# A nanobody against a DeoR-type helix-turn-helix domain

E20 is a glutamate with mixed company. On its helix it lies about a turn from the hydrophobic I16, and about a turn from two lysines, K17 and K23. That helix and a nearby strand formed much of the site we examined on our target, a bacterial HTH DeoR-type domain-containing protein.

Target sequence: MRDSVGKQISVSERQIKLIEKLKEIGEISVPDARQVLPMVSDDTILRDFNDLVEKKIIKKKGHTKGARYILK

Starting nanobody: QVQLVESGGGLVQAGGSLRLSCTASGRVDRIFLMAWFRQAPGKERDRVSAIFHKPNLTWYHDSVKGRFTISRDNAKNTVYLQMNSLKPEDTAVYYCAAFLDHYSAMTHDAYYWGQGTQVTVSS

The two are predicted to dock like this:
């Protein structure tokens, strides 16, 4: 019996917390993210979201600062 | 809600291997992800690995990447952590945890925890 090797996607501990919050509330915004990452800048949060979008884990709804993200 | 039972811990020499198991019961249909955490004496509890219910996504802490493998048997509601090339630094109590689907913002604890299983790696 050998372990199956699944596809590994590199995400950060911050990003796991963002995904957990997203699942809890259904969709997530930068203000929502500040609640779970209060010591993290908006720029870092946006980078984390954009990386998750690029990895097809979440998708962006809307434009500009009012954007919300949902699980893909 | 959800009960988690870990097994497979023990004493092993450095370079050895162990396989941890975590079987979930109860509201298993609500599980969004399962994870392994560990806590060494005098240290904080750290996330080691996680496996998502959907999509088929896994995550590893950098300190275990390449040595540990998380897997899931959906038919048995069981998650495994295969730990290879064990080091004394891996010595800790290992906890299985389940994160359930969102249902209330008033929930105090999004994770359900097992009681833990000791892993000791001797040099």
């Amino acid at each position: 019996m050998r372990d199956s090797v699944g596809k590994q996607i590199s995400v950060s501990e911050r990003q796991i917390k963002l995904i957990e919050k997203l699942k809890e509330i259904g969709e997530i915004s930068v203000p929502d993210a500040r609640q779970v990452l209060p010591m993290v800048s908006d720029d870092t949060i946006l980078r984390d979201f954009n990386d998750l979008v690029e990895k097809k884990i979440i998708k962006k709804k809307g434009h500009t600062k009012g954007a919300r993200y949902i699980l893909k | 809600q959800v009960q988690l039972v870990e097994s497979g811990g023990g004493l092993v020499q450095a370079g050895g291997s162990l396989r941890l198991s975590c079987t979930a019961s109860g509201r298993v249909d609500r599980i969004f992800l399962m994870a392994w955490f560990r806590q060494a004496p005098g240290k904080e509890r750290d996330r080691v690995s996680a496996i998502f219910h959907k999509p088929n996504l896994t995550w590893y802490h950098d300190s275990v990447k390449g040595r540990f493998t998380i897997s899931r048997d959906n038919a048995k509601n069981t998650v495994y952590l295969q730990m290879n090339s064990l080091k004394p630094e891996d010595t800790a109590v290992y906890y299985c945890a389940a994160f359930l689907d969102h249902y209330s913002a008033m929930t105090h604890d999004a994770y359900y925890w097992g009681q833990g299983t000791q892993v000791t790696v001797s040099s």

Residues are numbered sequentially along each chain, without an antibody numbering scheme. All structures and effects on binding were computed, and none was measured. A script chose the changes, and each mutant was built on the running best and compared with it. We began with a nanobody that could not be placed reliably on the target.

## T58->V

The first mutant replaced a hydroxyl with a methyl group in the binder's CDR2. With the starting pose uncertain, T58 had no known partners.

The change was predicted to be neutral and was not kept. V58 did appear against the target's Q8, with backbone hydrogen bonds to I9 and V11. This resembled the pairing of two strands, but brought no overall gain.

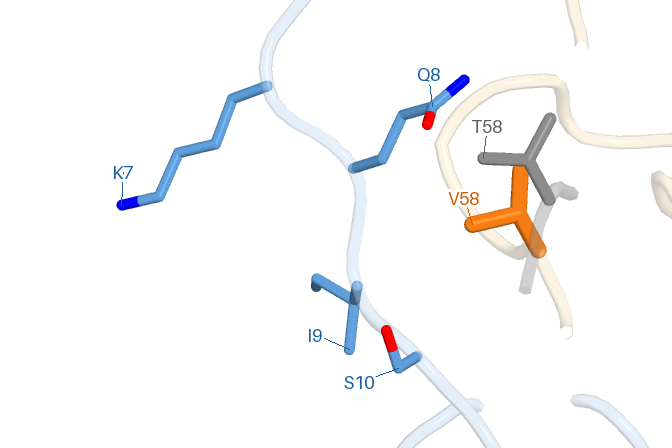
T58->V is shown near the target's K7, Q8, I9 and S10, with the old side chain gray, the new one orange and target residues blue. These views use one predicted model apiece and draw its polar contacts as dashes; only those that persist from model to model count as bonds in the text.

## L57->H/D101->V

Next, a CDR2 leucine became a more polar histidine, and a CDR3 aspartate lost its charge. Neither original residue had contacts we could trust.

The pair was computed to be unfavorable. The mutant's placement was also uncertain, so there were no contacts to explain the loss or to assign it to either change.

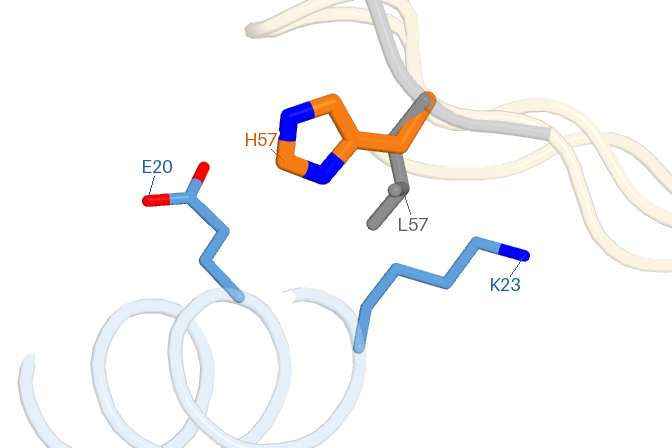
L57->H is shown with the target's E20 and K23, with the old binder laid onto the new pose.

## F32->E/K54->Q

This mutant put an acid in place of a CDR1 aromatic ring and removed a positive charge from CDR2. Again, the old residues' partners were unknown.

Together the changes were predicted to be deleterious, and no dependable pose emerged. Losing hydrophobic surface or making the binder more negative might have been responsible. The starting design remained the running best.

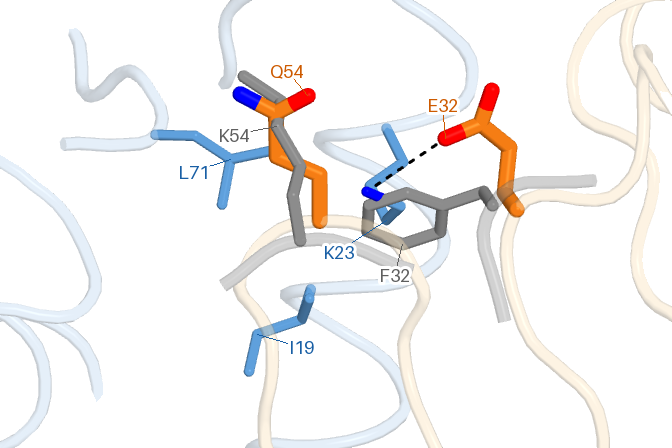
F32->E/K54->Q is shown with the target's I19, K23 and L71.

## W59->F

Here a CDR2 tryptophan, still without defined contacts, gave way to a smaller aromatic residue.

This change was computed to be favorable, and the mutant became the running best. F59 rested against the target's V11, S12, E13 and I16, where the strand leads into the helix. A compact, nonpolar ring probably suited that corner better than the bulkier indole. We now had a pose in which to read the other binder residues.

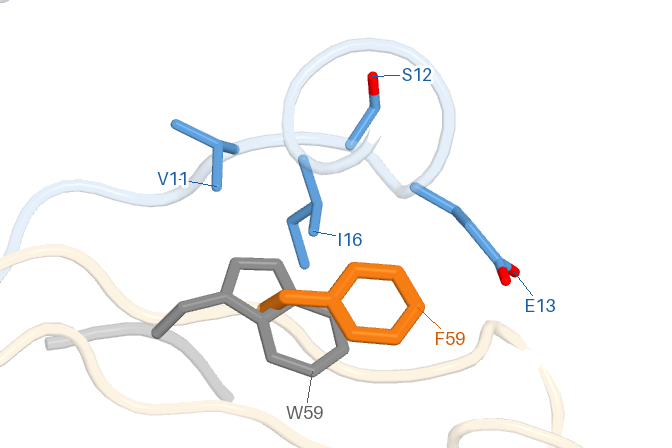
W59->F is shown with the target's V11, S12, E13 and I16.

## F52->Y

In that pose, F52 of CDR2 lay against the target's I16 and I19. Tyrosine added just a hydroxyl to its ring.

The predicted effect was strongly deleterious, and the binder no longer had a reliable position. Isoleucine side chains offer a hydroxyl no hydrogen bond, so the likely cost was crowding or burying a polar group on a greasy surface. F52 stayed.

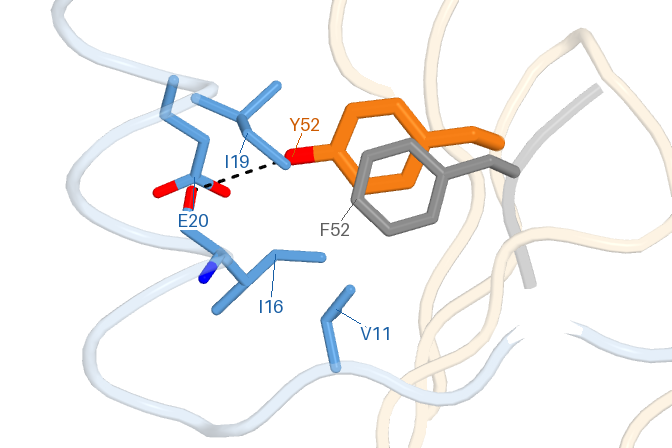
F52->Y is shown with the target's V11, I16, I19 and E20.

## P55->V/Y111->K

The binder's P55, in CDR2, only grazed the target's I57. Y111, in CDR3, leaned on the target's E20 and hydrogen-bonded to it. They became valine and lysine, respectively.

The combination was computed to be unfavorable, and the pose became uncertain. Lysine might seem a natural partner for glutamate, but it lacks the flat surface of tyrosine. Removing proline could also have loosened CDR2, and we could not separate these effects.

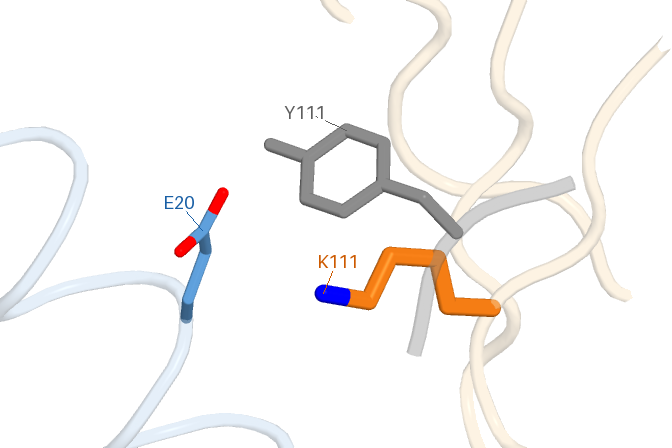
Y111->K is shown with the target's E20.

## D101->Q

D101 of CDR3 formed a salt bridge with the target's K23. Glutamine offered a longer side chain without the charge.

On its own, this change was predicted to be deleterious. Q101 still touched K23 and hydrogen-bonded to it, but the salt bridge was gone. The lost charge, the added length or both probably made it a poorer partner for the lysine, and we retained aspartate.

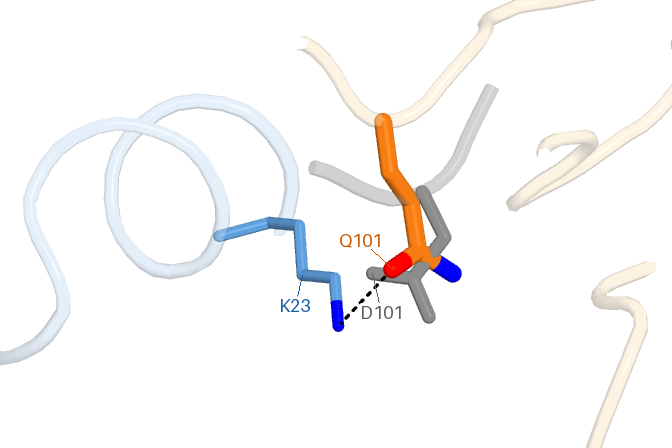
D101->Q is shown with the target's K23.

## T58->G/Y111->D

The binder's T58 sat against the target's Q8 and made backbone hydrogen bonds to I9 and V11, while Y111 engaged E20. This mutant removed the first side chain and made the second acidic.

The result was computed to be strongly unfavorable, with no trustworthy pose remaining. Glycine tends to destabilize strands, and aspartate could have been repelled by E20. Either would be a plausible cause.

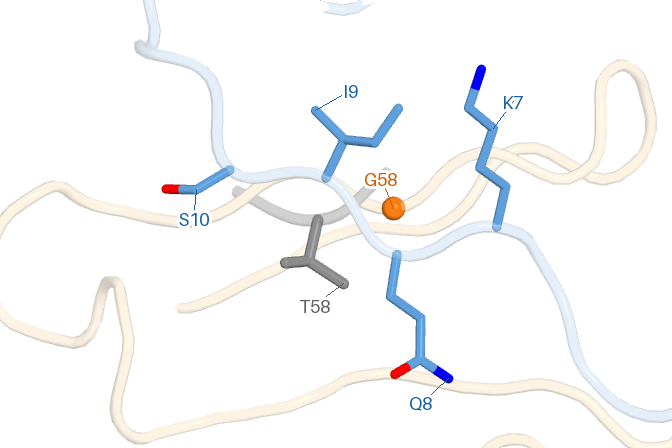
T58->G is shown with the target's K7, Q8, I9 and S10.

## T58->V

Valine returned at binder position 58, this time beside F59. The threonine it replaced still touched the target's Q8 and paired through its backbone with I9 and V11.

Now the change was predicted to be beneficial, and it joined the running best. V58 made the same contacts, so they did not explain the gain. Valine keeps threonine's branched, strand-favoring shape and may have been easier to bury. Its earlier neutral result suggested that the benefit depended on having phenylalanine next door.

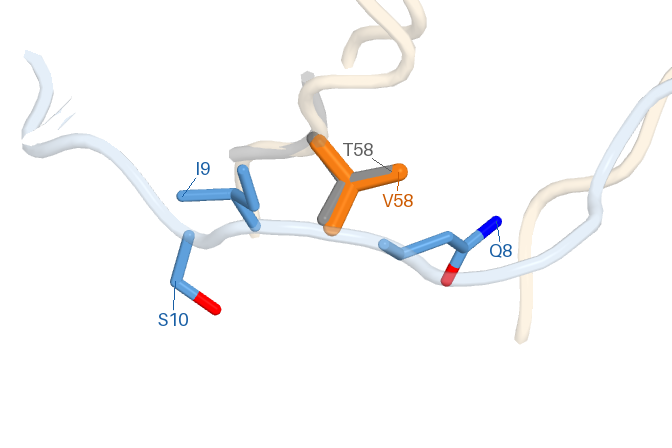
T58->V is shown with the target's Q8, I9 and S10.

## F32->Q/V58->Q

F32 of CDR1 covered the target's I19, K23 and L71, and the binder's V58 held the strand pairing beside Q8. Both became glutamine.

A strongly deleterious effect was predicted, and the binder could no longer be placed with confidence. The mutant had probably weakened a hydrophobic patch, the paired strand or both, though neither change was tested alone.

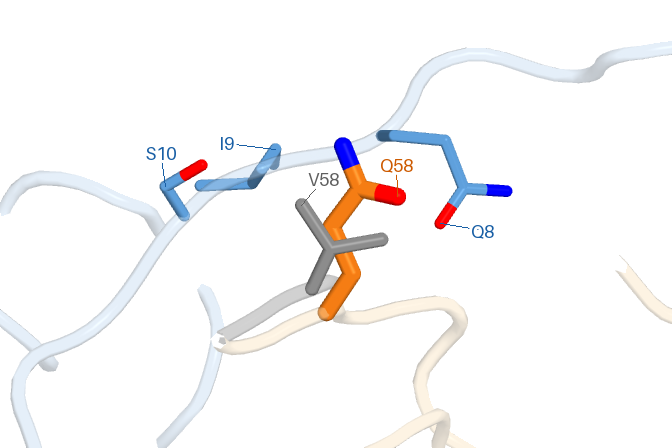
V58->Q is shown with the target's Q8, I9 and S10.

## P55->R/L57->I

Two CDR2 positions changed together here. The binder's P55 had no persistent contact at this stage, while its L57 touched the target's I9 and I57.

The pair was computed to be favorable, and both changes were carried forward. R55 hydrogen-bonded to the backbone of the target's K56. The new isoleucine kept the leucine's partners and also reached the target's V11. Arginine's reach and isoleucine's preference for strands could each have helped, so the credit belonged to the pair.

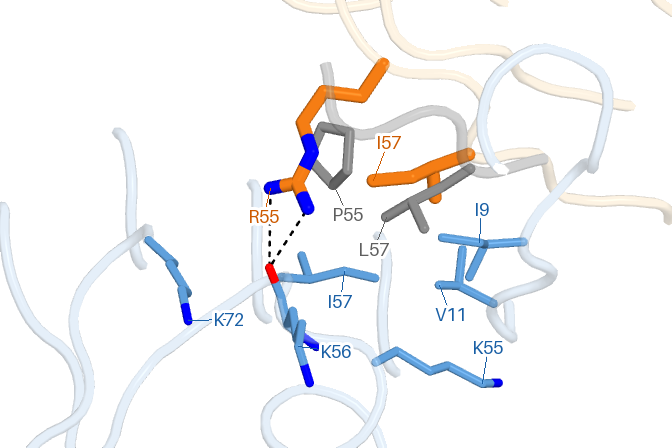
P55->R/L57->I is shown with the target's I9, V11, K55, K56, I57 and K72.

## T107->G

T107 in CDR3 had no lasting contact with the target. This mutant removed its side chain.

The change was predicted to be neutral and was not adopted. Glycine made no lasting contact either, consistent with a position outside the interface.

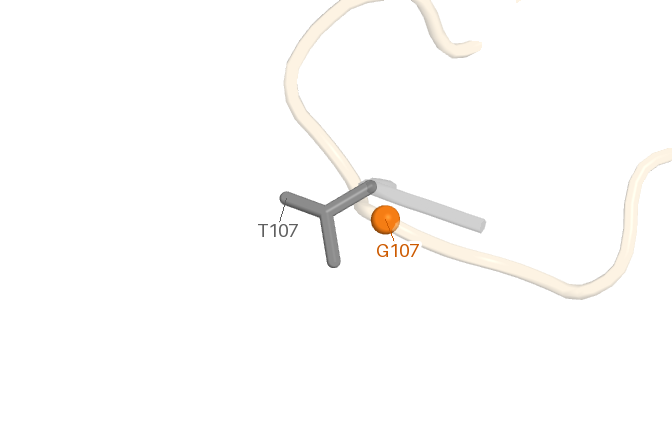
T107->G is shown, with no target residue close enough to be drawn.

## L33->M/D101->N

L33 of CDR1 just brushed the target's I16, and D101 lay against K23 in a salt bridge. They became methionine and asparagine.

The net predicted effect was neutral, leaving the running best unchanged. M33 settled against I16 and E20, and N101 made hydrogen bonds with K23, including one involving backbone. The salt bridge disappeared, as did the contact between the binder's F52 and I16. Gains may have offset losses, or asparagine may have mimicked aspartate better than the longer glutamine had.

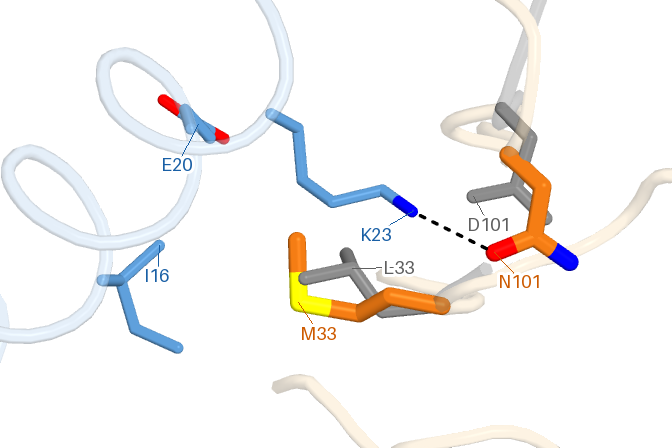
L33->M/D101->N is shown with the target's I16, E20 and K23.

## F99->R/T107->G

F99 of CDR3 rested on the target's E20 and K23. It became arginine, while the noncontacting T107 again became glycine.

This mutant was also predicted to be neutral, and it was set aside. R99 stayed against E20 and formed a salt bridge with it, but lost K23. Elsewhere, the binder's F32 and L33 gained contact with E20, and its Y60 hydrogen-bonded to Q8, while F32 left I19 and L71. The new polar contacts seemed to have come at the price of hydrophobic ones.

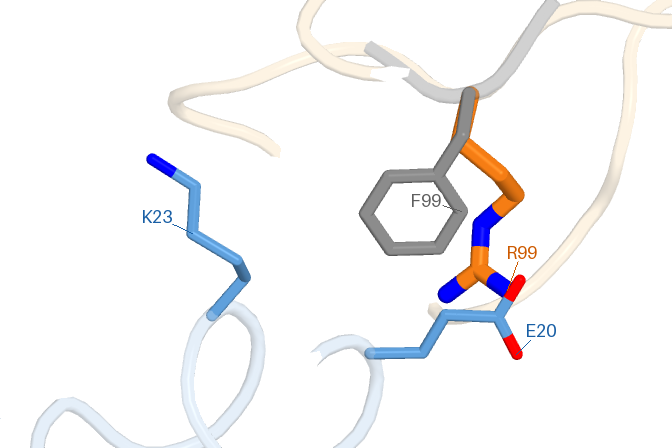
F99->R is shown with the target's E20 and K23.

## F59->W

The binder's F59 occupied the corner formed by the target's V11, S12, E13 and I16. This change restored the original tryptophan.

The reversal was computed to be strongly unfavorable, and F59 stayed. W59 touched the same residues, so the list of partners did not account for the loss. As in the earlier comparison, the larger ring probably fitted less well.

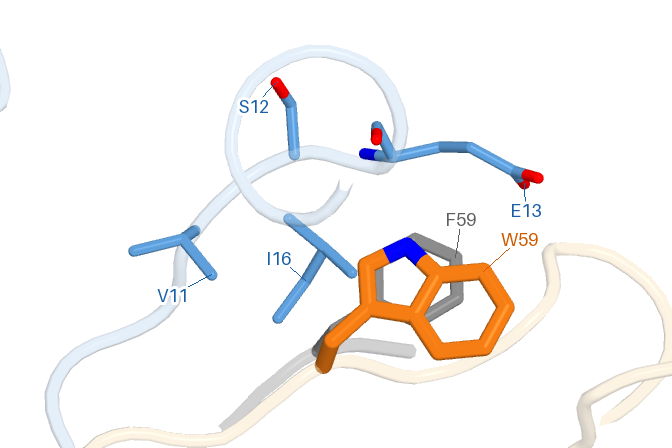
F59->W is shown with the target's V11, S12, E13 and I16.

## N56->Y

N56 of CDR2 hydrogen-bonded to the backbone of the target's K7, touched Q8 and paired backbone to backbone with I9. Tyrosine put a large ring in its place.

The prediction was neutral, and the change was not kept. Y56 preserved the Q8 and I9 contacts but lost the bond to K7. The binder's R55 gained a hydrogen bond to the backbone of the target's K55, and F52 lost contact with I16. The position probably tolerated the swap because its backbone pairing survived.

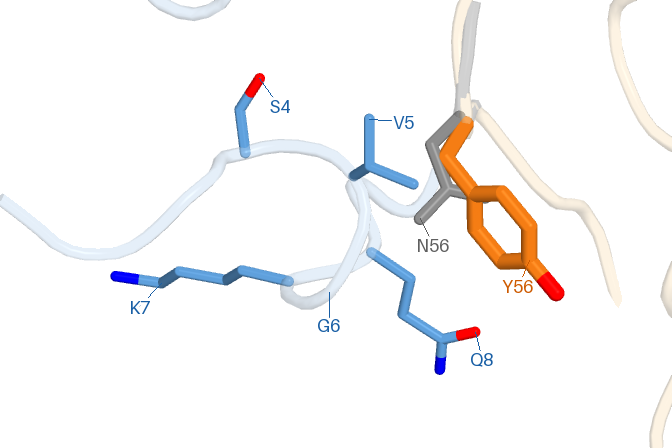
N56->Y is shown with the target's S4, V5, G6, K7 and Q8.

## The resulting design and its target

The overall best carried P55->R/L57->I/T58->V/W59->F, all in CDR2. Together these were computed to be strongly favorable relative to the start, and the predicted interface was confident.

Final nanobody: QVQLVESGGGLVQAGGSLRLSCTASGRVDRIFLMAWFRQAPGKERDRVSAIFHKRNIVFYHDSVKGRFTISRDNAKNTVYLQMNSLKPEDTAVYYCAAFLDHYSAMTHDAYYWGQGTQVTVSS

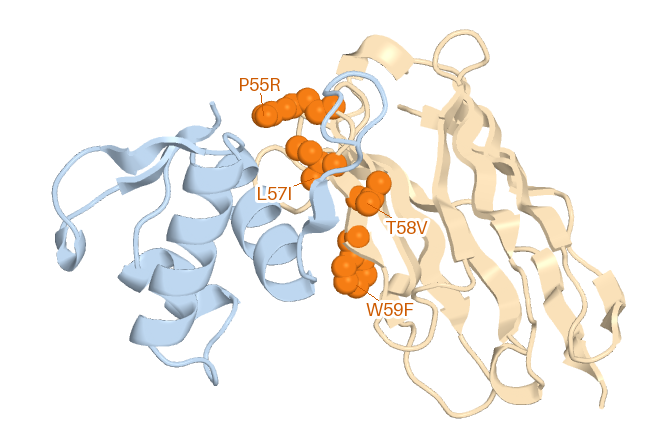
The whole final complex is shown with the target pale blue, the binder pale orange and the side chains that differ from the start as orange spheres.

Along the target's strand, the predictions favored a CDR2 that paired with I9 and V11 through the backbone of binder positions 56 and 58. Branched hydrophobic residues suited positions 57 and 58, with R55 reaching the backbone of the target's K56.

On the helix, they favored phenylalanines at binder positions 59 and 52, covering the surface around the target's V11, I16 and I19. F32 extended that cover to L71. Around the charged residues, the binder's D101 paired with K23, Y111 hydrogen-bonded to E20, and F99 lay against both. Framework R47, which was never varied, formed salt bridges with the target's E13 and E20 and touched I16.

The clearest changes to avoid, by these predictions, were tryptophan at binder position 59, tyrosine at 52 and glutamine at 101. Polar replacements for F32, charged replacements for Y111, and glycine or glutamine at 58 were also disfavored, though only in combinations. Overall, the predictions favored a paired strand beside closely fitting nonpolar rings, with complementary charges around them.